The target was hydroxyisourate hydrolase from Catenulispora pinistramenti.

Target sequence: MTGQEYGHNDQESVRPGHRYPYRRQGDAIHKDPDSHGKMAISVHICDGAMCTPAADLGVRLRRRIENCPDESYEGRTDSNGFLRFVVEPASWSRLYQIEADLAAYYVIAGVIPSLTAASVELSVMGSSEPLHLSLLISPSSFIVYTANLVPRPD

Starting minibinder sequence: MSKEEEKRELLRELRELKNMRKALKFQYESDKKAFPDDPEIREQFEKGFRKHMKQLNKQIKEVEEKLKKL

This is the structural model for those sequences.
């Protein structure tokens, strides 16, 4: 009937909603207990034309919460192209928009981009699970994918 | 569009796609170094990497086939 039985070791199964989003430490991102109970969104941006990190690139996180003023957070990527936002979780699914300022980035590099921004809109279902966004940019296009950074129970 | 113009644009597109493929590999390795050696996290990075690598390789092959037909 139930198919998941196995012998014997006591495996603790617990860990109730205690989540440890990741935090940058040195050049790497590690779990960060200060983010307990909050939503962490990390962003990694690389320059697809130069095959390098996209350092010092401005990023804005916006979210719309029904019946609340829109929230906006800003930051800049570090020398390895990483940036992390930590925000209060929403109680229901919300629209999150992450916008990378390609115009400012490429002008400093001496390039005039045809894309002034790379904008990604995400629908996040009522969870405080940490999210990672990998963004690969060029002056004319970008590639994006996401990953949840916390193991899921089956 | 003349054949010469079409060839020039296809060669440019091919170069851009190959640069993006190289950079996607670079980004994937950098993402792996930045996060703990956790199999579930690594699996999600691998899924994203494999999906986009497959799409880029398909696009590169399509451009290469168009170039062969010119």
């Amino acid at each position: 009937m139930t198919g998941q039985e196995y012998g014997h070791n006591d495996q603790e199964s617990v860990r109730p909603g205690h989540r440890y989003p990741y935090r940058r430490q040195g050049d790497a991102i590690h779990k960060d207990p200060d983010s307990h109970g909050k939503m962490a969104i990390s962003v990694h941006i690389c320059d697809g034309a130069m095959c390098t990190p996209a350092a010092d690139l401005g990023v804005r996180l916006r979210r719309r919460i029904e019946n609340c003023p829109d929230e906006s957070y800003e930051g800049r990527t570090d020398s390895n192209g990483f940036l992390r936002f930590v925000v209060e979780p929403a109680s229901w699914s919300r629209l999150y928009q992450i916008e990378a300022d390609l115009a400012a980035y490429y002008v400093i590099a001496g390039v005039i981009p045809s894309l002034t921004a790379a904008s990604v809109e995400l629908s996040v279902m009522g969870s405080s699970e940490p999210l990672h966004l990998s963004l690969l940019i060029s002056p004319s296009s970008f590639i994006v994918y996401t990953a949840n950074l916390v193991p899921r129970p089956d | 569009m003349s054949k010469e113009e079409e060839k020039r644009e296809l060669l440019r597109e091919l170069r851009e796609l190959k640069n993006m493929r190289k950079a996607l590999k670079f980004q994937y390795e950098s993402d792996k170094k930045a996060f703990p050696d956790d199999p579930e996290i690594r699996e999600q990075f691998e899924k994203g990497f494999r999906k986009h690598m497959k799409q880029l390789n398909k696009q590169i092959k399509e451009v290469e086939e168009k170039l062969k037909k010119l």

All structures and binding outcomes here were computational predictions, and none was measured.

The first mutant combined Q27I and G48L, with the starting design as the template. Binder Q27, in helix 1, hydrogen-bonded to the backbone of target H44 and L135 and touched C46, while binder G48, in helix 2, grazed target Y145. The pair was predicted to impair binding severely. No reliable pose emerged, and neither mutation could be blamed alone.

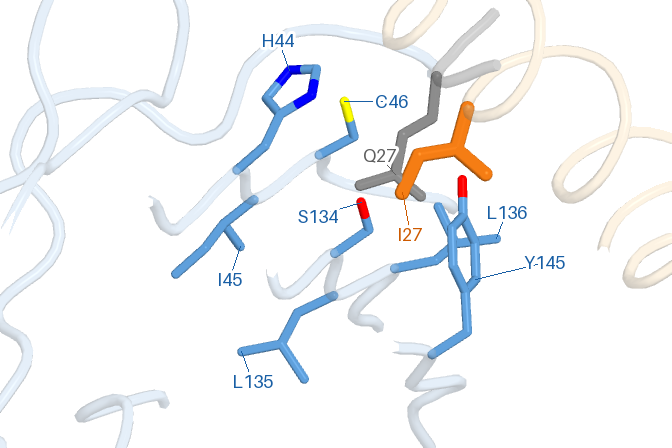
Q27I near target H44, C46 and L135, with the old side chain gray, the new one orange and target residues blue. Only one of the repeated predictions is pictured each time, with dashes for its possible hydrogen bonds; the text follows the consensus of the predictions, so the two can differ.

F45I changed a helix 2 residue that rested on target H132 and A147. Predicted binding was greatly impaired. I45 kept only H132, and the binder shifted, losing contacts at its M20 and A23. Branching close to the backbone may have fitted this site poorly.

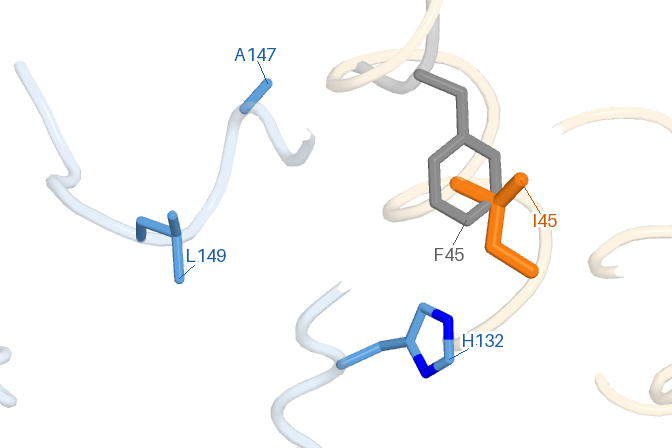
F45I beside target H132, A147 and L149.

A34H replaced a helix 1 alanine that touched target F82 and shared a backbone hydrogen bond with I29. This was predicted to impair binding. H34 reached target Q25 and F82 but lacked the hydrogen bond, perhaps because the ring hindered a close approach.

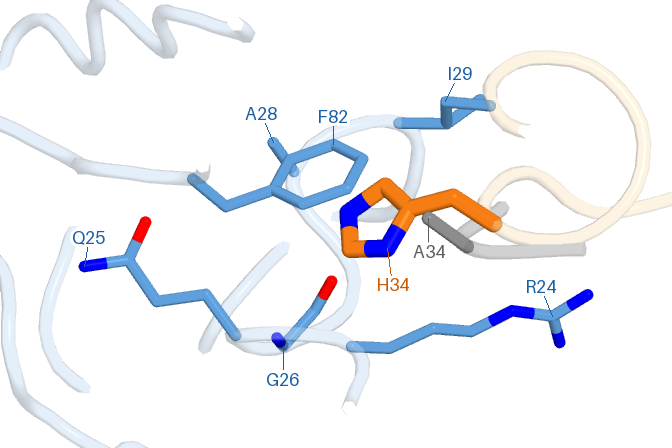
A34H among target Q25, I29 and F82.

G48P and L56M came together in helix 2, where the glycine skimmed target Y145 and the leucine lay against I143. The calculation indicated strongly impaired binding. P48 packed against Y145, while M56 hardly reached I143. Proline could have strained the helix, although its effect was not isolated.

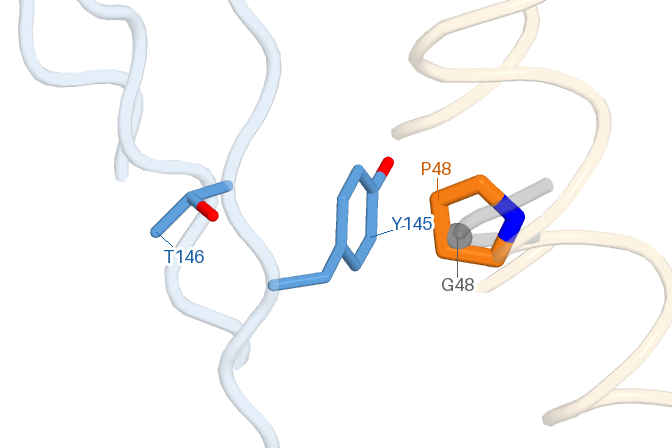
Binder G48P beside target Y145 and T146.

A23E and D31Y both altered helix 1. A23 nestled against target G48, C51 and L136, and D31 hydrogen-bonded to target H44, H132 and S134. The mutant was predicted to impair binding sharply. The binder docked differently, with E23 bonding to H44 and H132 and Y31 lying on L136. The histidines seemed to have drawn in the new carboxylate in place of the old one.

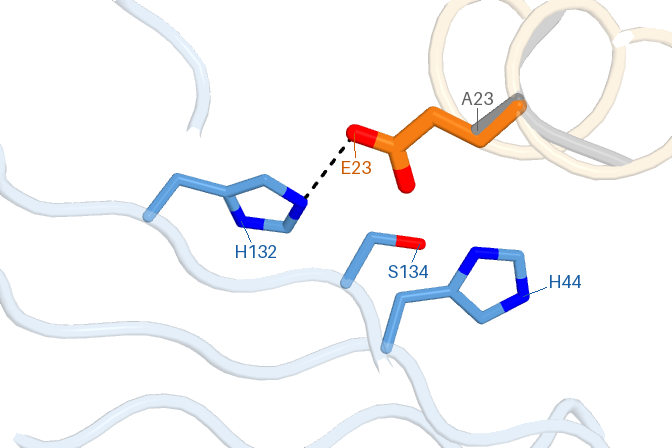
A23E near target H44, H132 and S134, with the old binder overlaid on the new pose.

Q27M exchanged the amide that bonded to the backbone of target H44 and L135 for a nonpolar thioether. It was predicted to improve binding, and this mutant became the template. M27 packed against target C46, S134, L135, L136 and Y145, and binder P36 picked up target A28. A flexible, unbranched chain spreading over these strands probably more than repaid the lost hydrogen bonds.

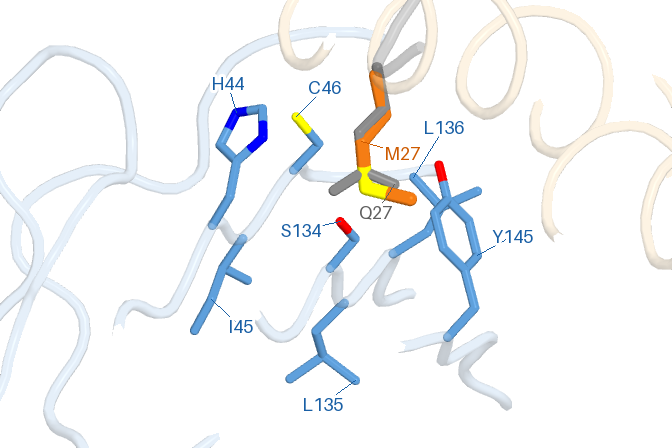
Q27M among target C46, S134, L135, L136 and Y145.

K33W was paired with H52L. K33, in helix 1, only brushed target D27 and A28, whereas H52, in helix 2, lay on target I143 and Y145 and hydrogen-bonded to the V144 backbone. Modelled binding was heavily impaired, with no dependable placement of the binder. Leucine could not supply histidine's hydrogen bond, but the bulky tryptophan might also have contributed.

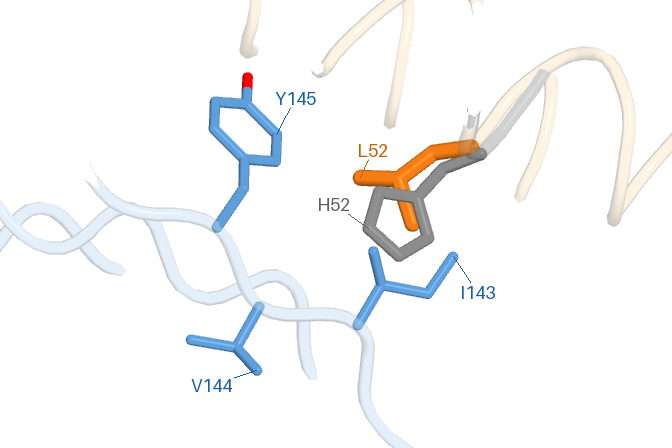
H52L overlaid on the template's pose, near target I143, V144 and Y145.

D31K and I41K put lysines where the aspartate had bonded to target H44, H132 and S134 and the helix 2 isoleucine had touched A147. Together they were predicted to impair binding drastically. The pose was left uncertain. A long cation unable to accept hydrogen bonds seemed a poor substitute for D31, though I41K was not ruled out.

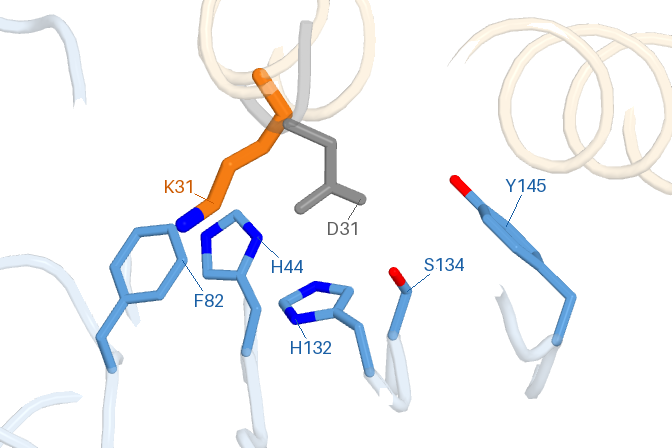
D31K overlaid on the template's pose, near target H44, H132 and S134.

A34H was tried on the template carrying M27, where the alanine touched target I29 and F82 and bonded to the I29 backbone. Here the predicted impairment of binding was large. H34 retained only F82, and binder P36 lost target A28, although binder E16 gained a hydrogen bond to target S140. Histidine again appeared too big for the site.

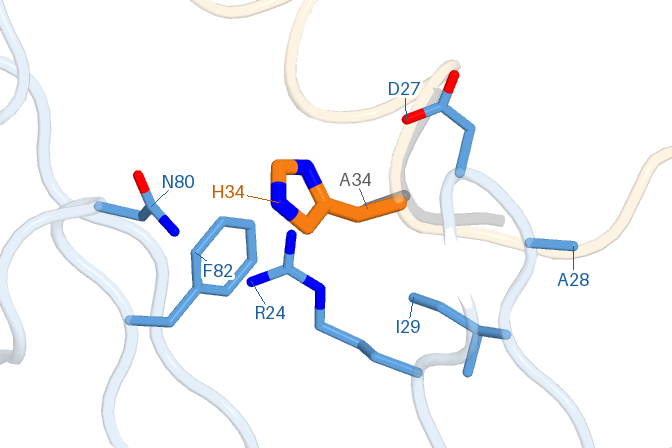
A34H near target A28, I29 and F82.

M27L was combined with Q44M. M27 covered the target patch around C46 and L136, while Q44, in helix 2, touched target A147 and hydrogen-bonded to the N148 backbone. The combination was expected to impair binding greatly. No trustworthy complex was obtained, so leucine's shorter, forked shape and the missing amide both remained possible causes.

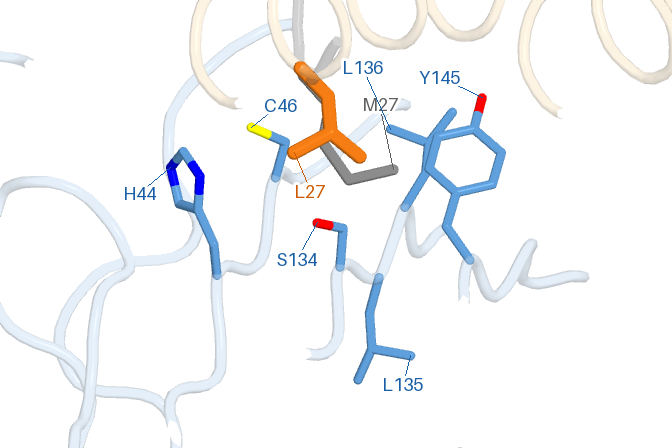
M27L with target C46, L136 and Y145.

K22M and E40I removed two charges, one from a helix 1 lysine lying on target C51 and one from a helix 2 glutamate skirting V150 and R152. Computed binding was severely impaired. M22 still touched C51 and I40 just grazed target P151, so the contacts did not explain the result.

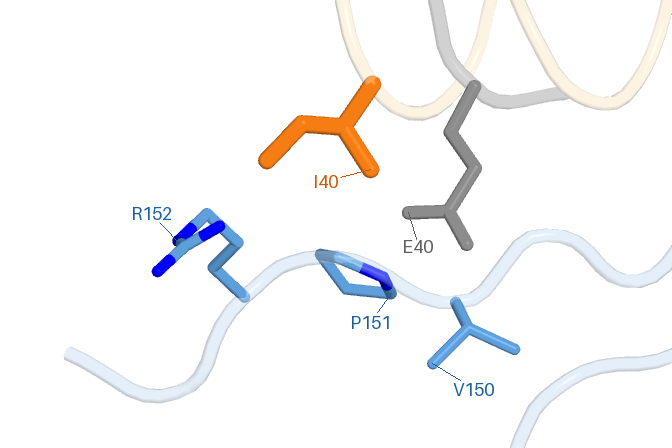
E40I near target V150, P151 and R152.

M27V shortened the side chain spanning target C46, S134, L135, L136 and Y145. This single mutation was predicted to impair binding profoundly. The binder could not be placed reliably, plausibly because valine was too short to fill the space between the chains.

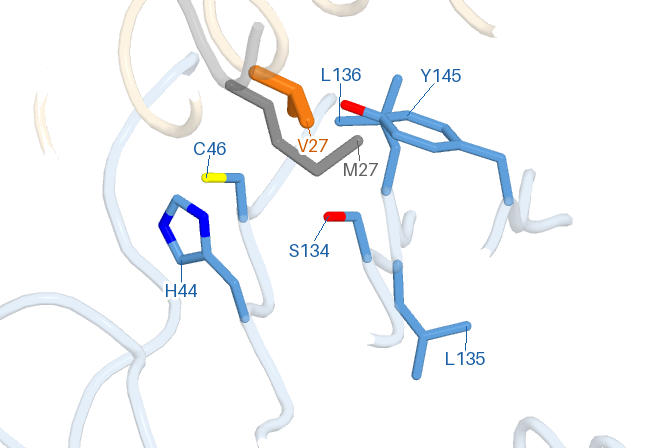
M27V with target C46, S134, L136 and Y145.

I41V and F45L trimmed residues one turn apart in helix 2. Both had touched target A147, and F45 also met H132. Predicted binding improved, and both mutations joined Q27M in the template. V41 now lay against target L149 and L45 kept A147, while binder P36 lost target A28. Leucine, which favors helices and branches farther out, may have fitted position 45 better than isoleucine had, but the credit could not be divided between the mutations.

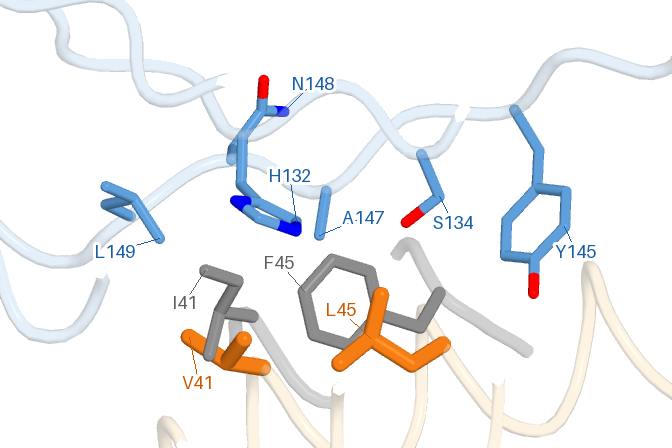
I41V and F45L beside target H132, A147 and L149.

A23I enlarged the alanine tucked against target G48, C51 and L136. The prediction was for badly impaired binding. No convincing pose was found, suggesting that there was room for little more than a methyl group.

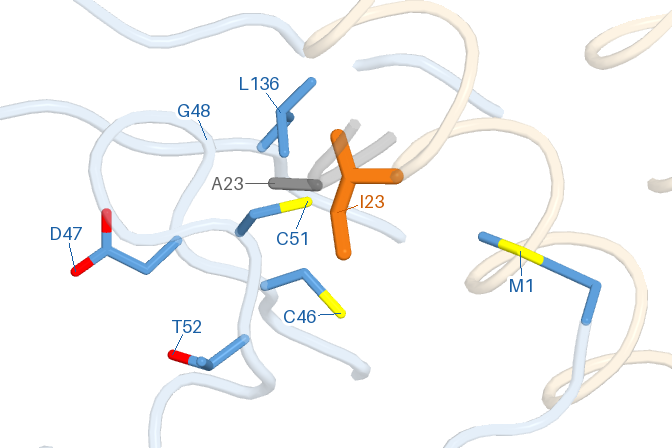
A23I with target G48, C51 and L136.

L24I and K33A were made in helix 1, where L24 leaned on target L136 and K33 had no consistent partner. They were predicted to impair binding by a wide margin. Both new residues merely brushed the target, binder M20 lost target G48 and L136, and binder A23 lost target C51. Altered branching at position 24 might have unsettled these neighbors, though K33A could have shared responsibility.

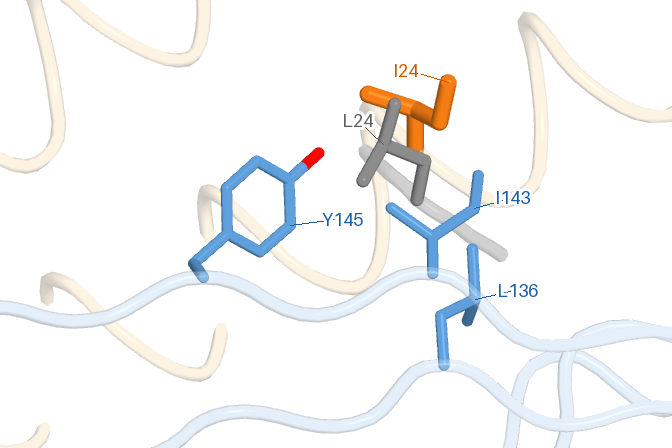
L24I near target L136, I143 and Y145.

M27I placed a β-branched residue where methionine stretched from target C46 to L136 and Y145. Binding was impaired in the prediction. I27 touched target H44, I45, C46 and S134 but no longer L135, L136 or Y145. Binder L24 and L45 picked up Y145, apparently without making up for methionine's reach.

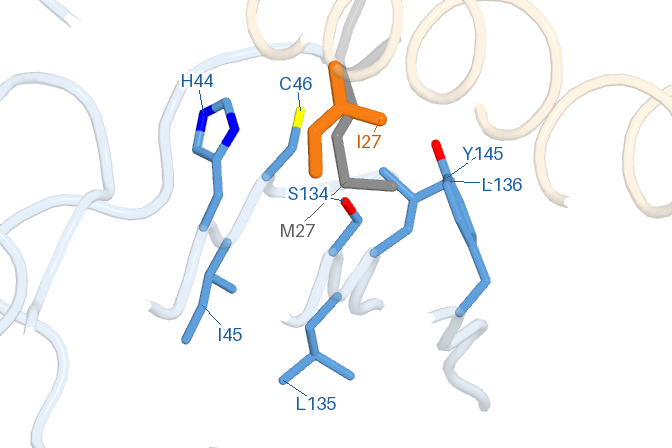
M27I among target H44, I45, C46 and S134.

P36V altered the loop between the binder's helices, where the proline had no lasting target contact. Predicted binding was essentially unchanged, and the template was kept. V36 found no regular partner either, which probably explained the tolerance despite some contact changes elsewhere.

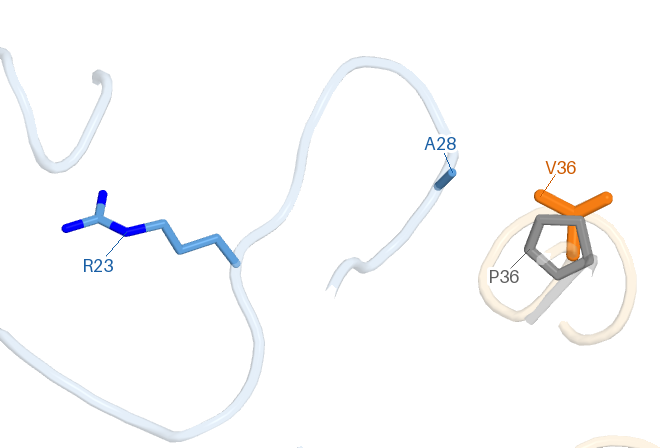
P36V with target R23 and A28.

F26I removed a helix 1 ring that lay across target C46, C51, T52 and P53. It made little difference to modelled binding and was not carried forward. I26 held only C51, and binder A23 lost target L136. New contacts from binder N19 to target C51 and binder M27 to target H44 may have compensated.

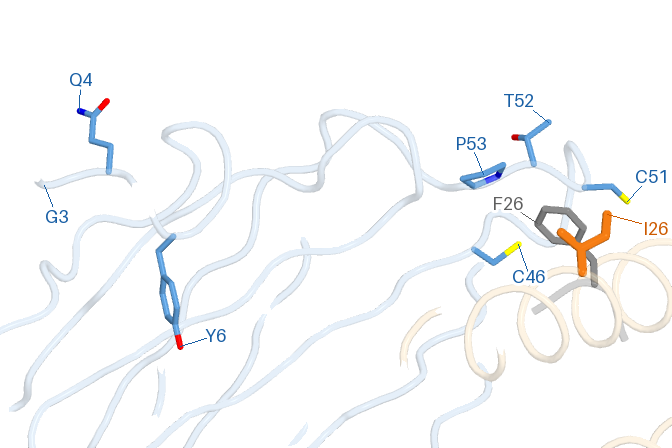
F26I beside target C46, C51, T52 and P53.

F49N introduced an amide in helix 2, where the phenylalanine lightly touched target Y145. It was predicted to impair binding strongly. N49 packed against Y145 and hydrogen-bonded to it. Binder D31 also bonded to Y145, but lost its bond to target H132 and its packing with H44. The phenylalanine may have supported the helices in a way that kept D31 positioned.

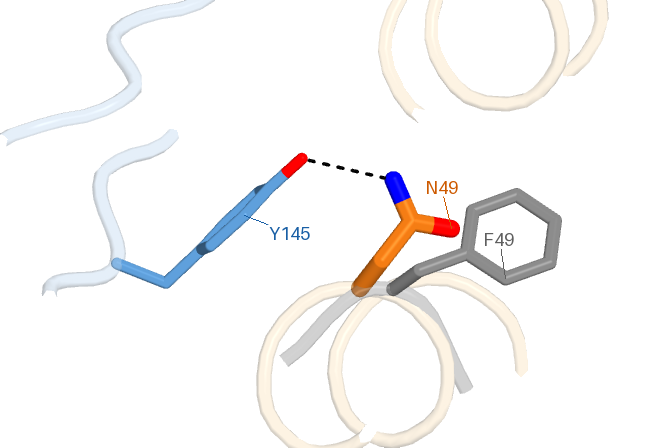
F49N beside target Y145.

The best design carried Q27M, I41V and F45L, which together were predicted to improve binding greatly over the start, with a confidently modelled interface.

Final sequence: MSKEEEKRELLRELRELKNMRKALKFMYESDKKAFPDDPEVREQLEKGFRKHMKQLNKQIKEVEEKLKKL

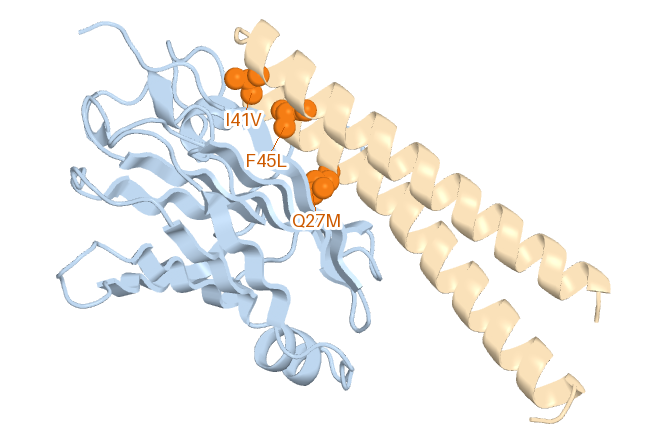
The final complex, with the target pale blue, the binder pale orange and the side chains from Q27M, I41V and F45L as orange spheres.

The predictions favored a mostly nonpolar helix 1 face against target C46, G48, C51 and L136, with a small residue at binder position 23 and a long, unbranched methionine at 27, flanked by M20 and L24. Beside this patch, they favored a carboxylate at 31 for target H44, H132 and S134, and alanine over histidine at 34 against target F82. In helix 2, the preferred design set the aliphatic pair V41 and L45 on target L149 and A147, bonded Q44 to the target N148 backbone, and laid H52 and L56 on target I143. Support for binder positions 24, 31, 41, 44, 52 and 56 came only from contacts and double mutants, and M20 was never varied.

Computed binding tolerated isoleucine at binder position 26 and valine at 36. The predictions argued against bulk at 23 or 34, β-branched residues at 27 or 45, and trading the hydrophobic F49 for a small polar residue, even one that added a hydrogen bond.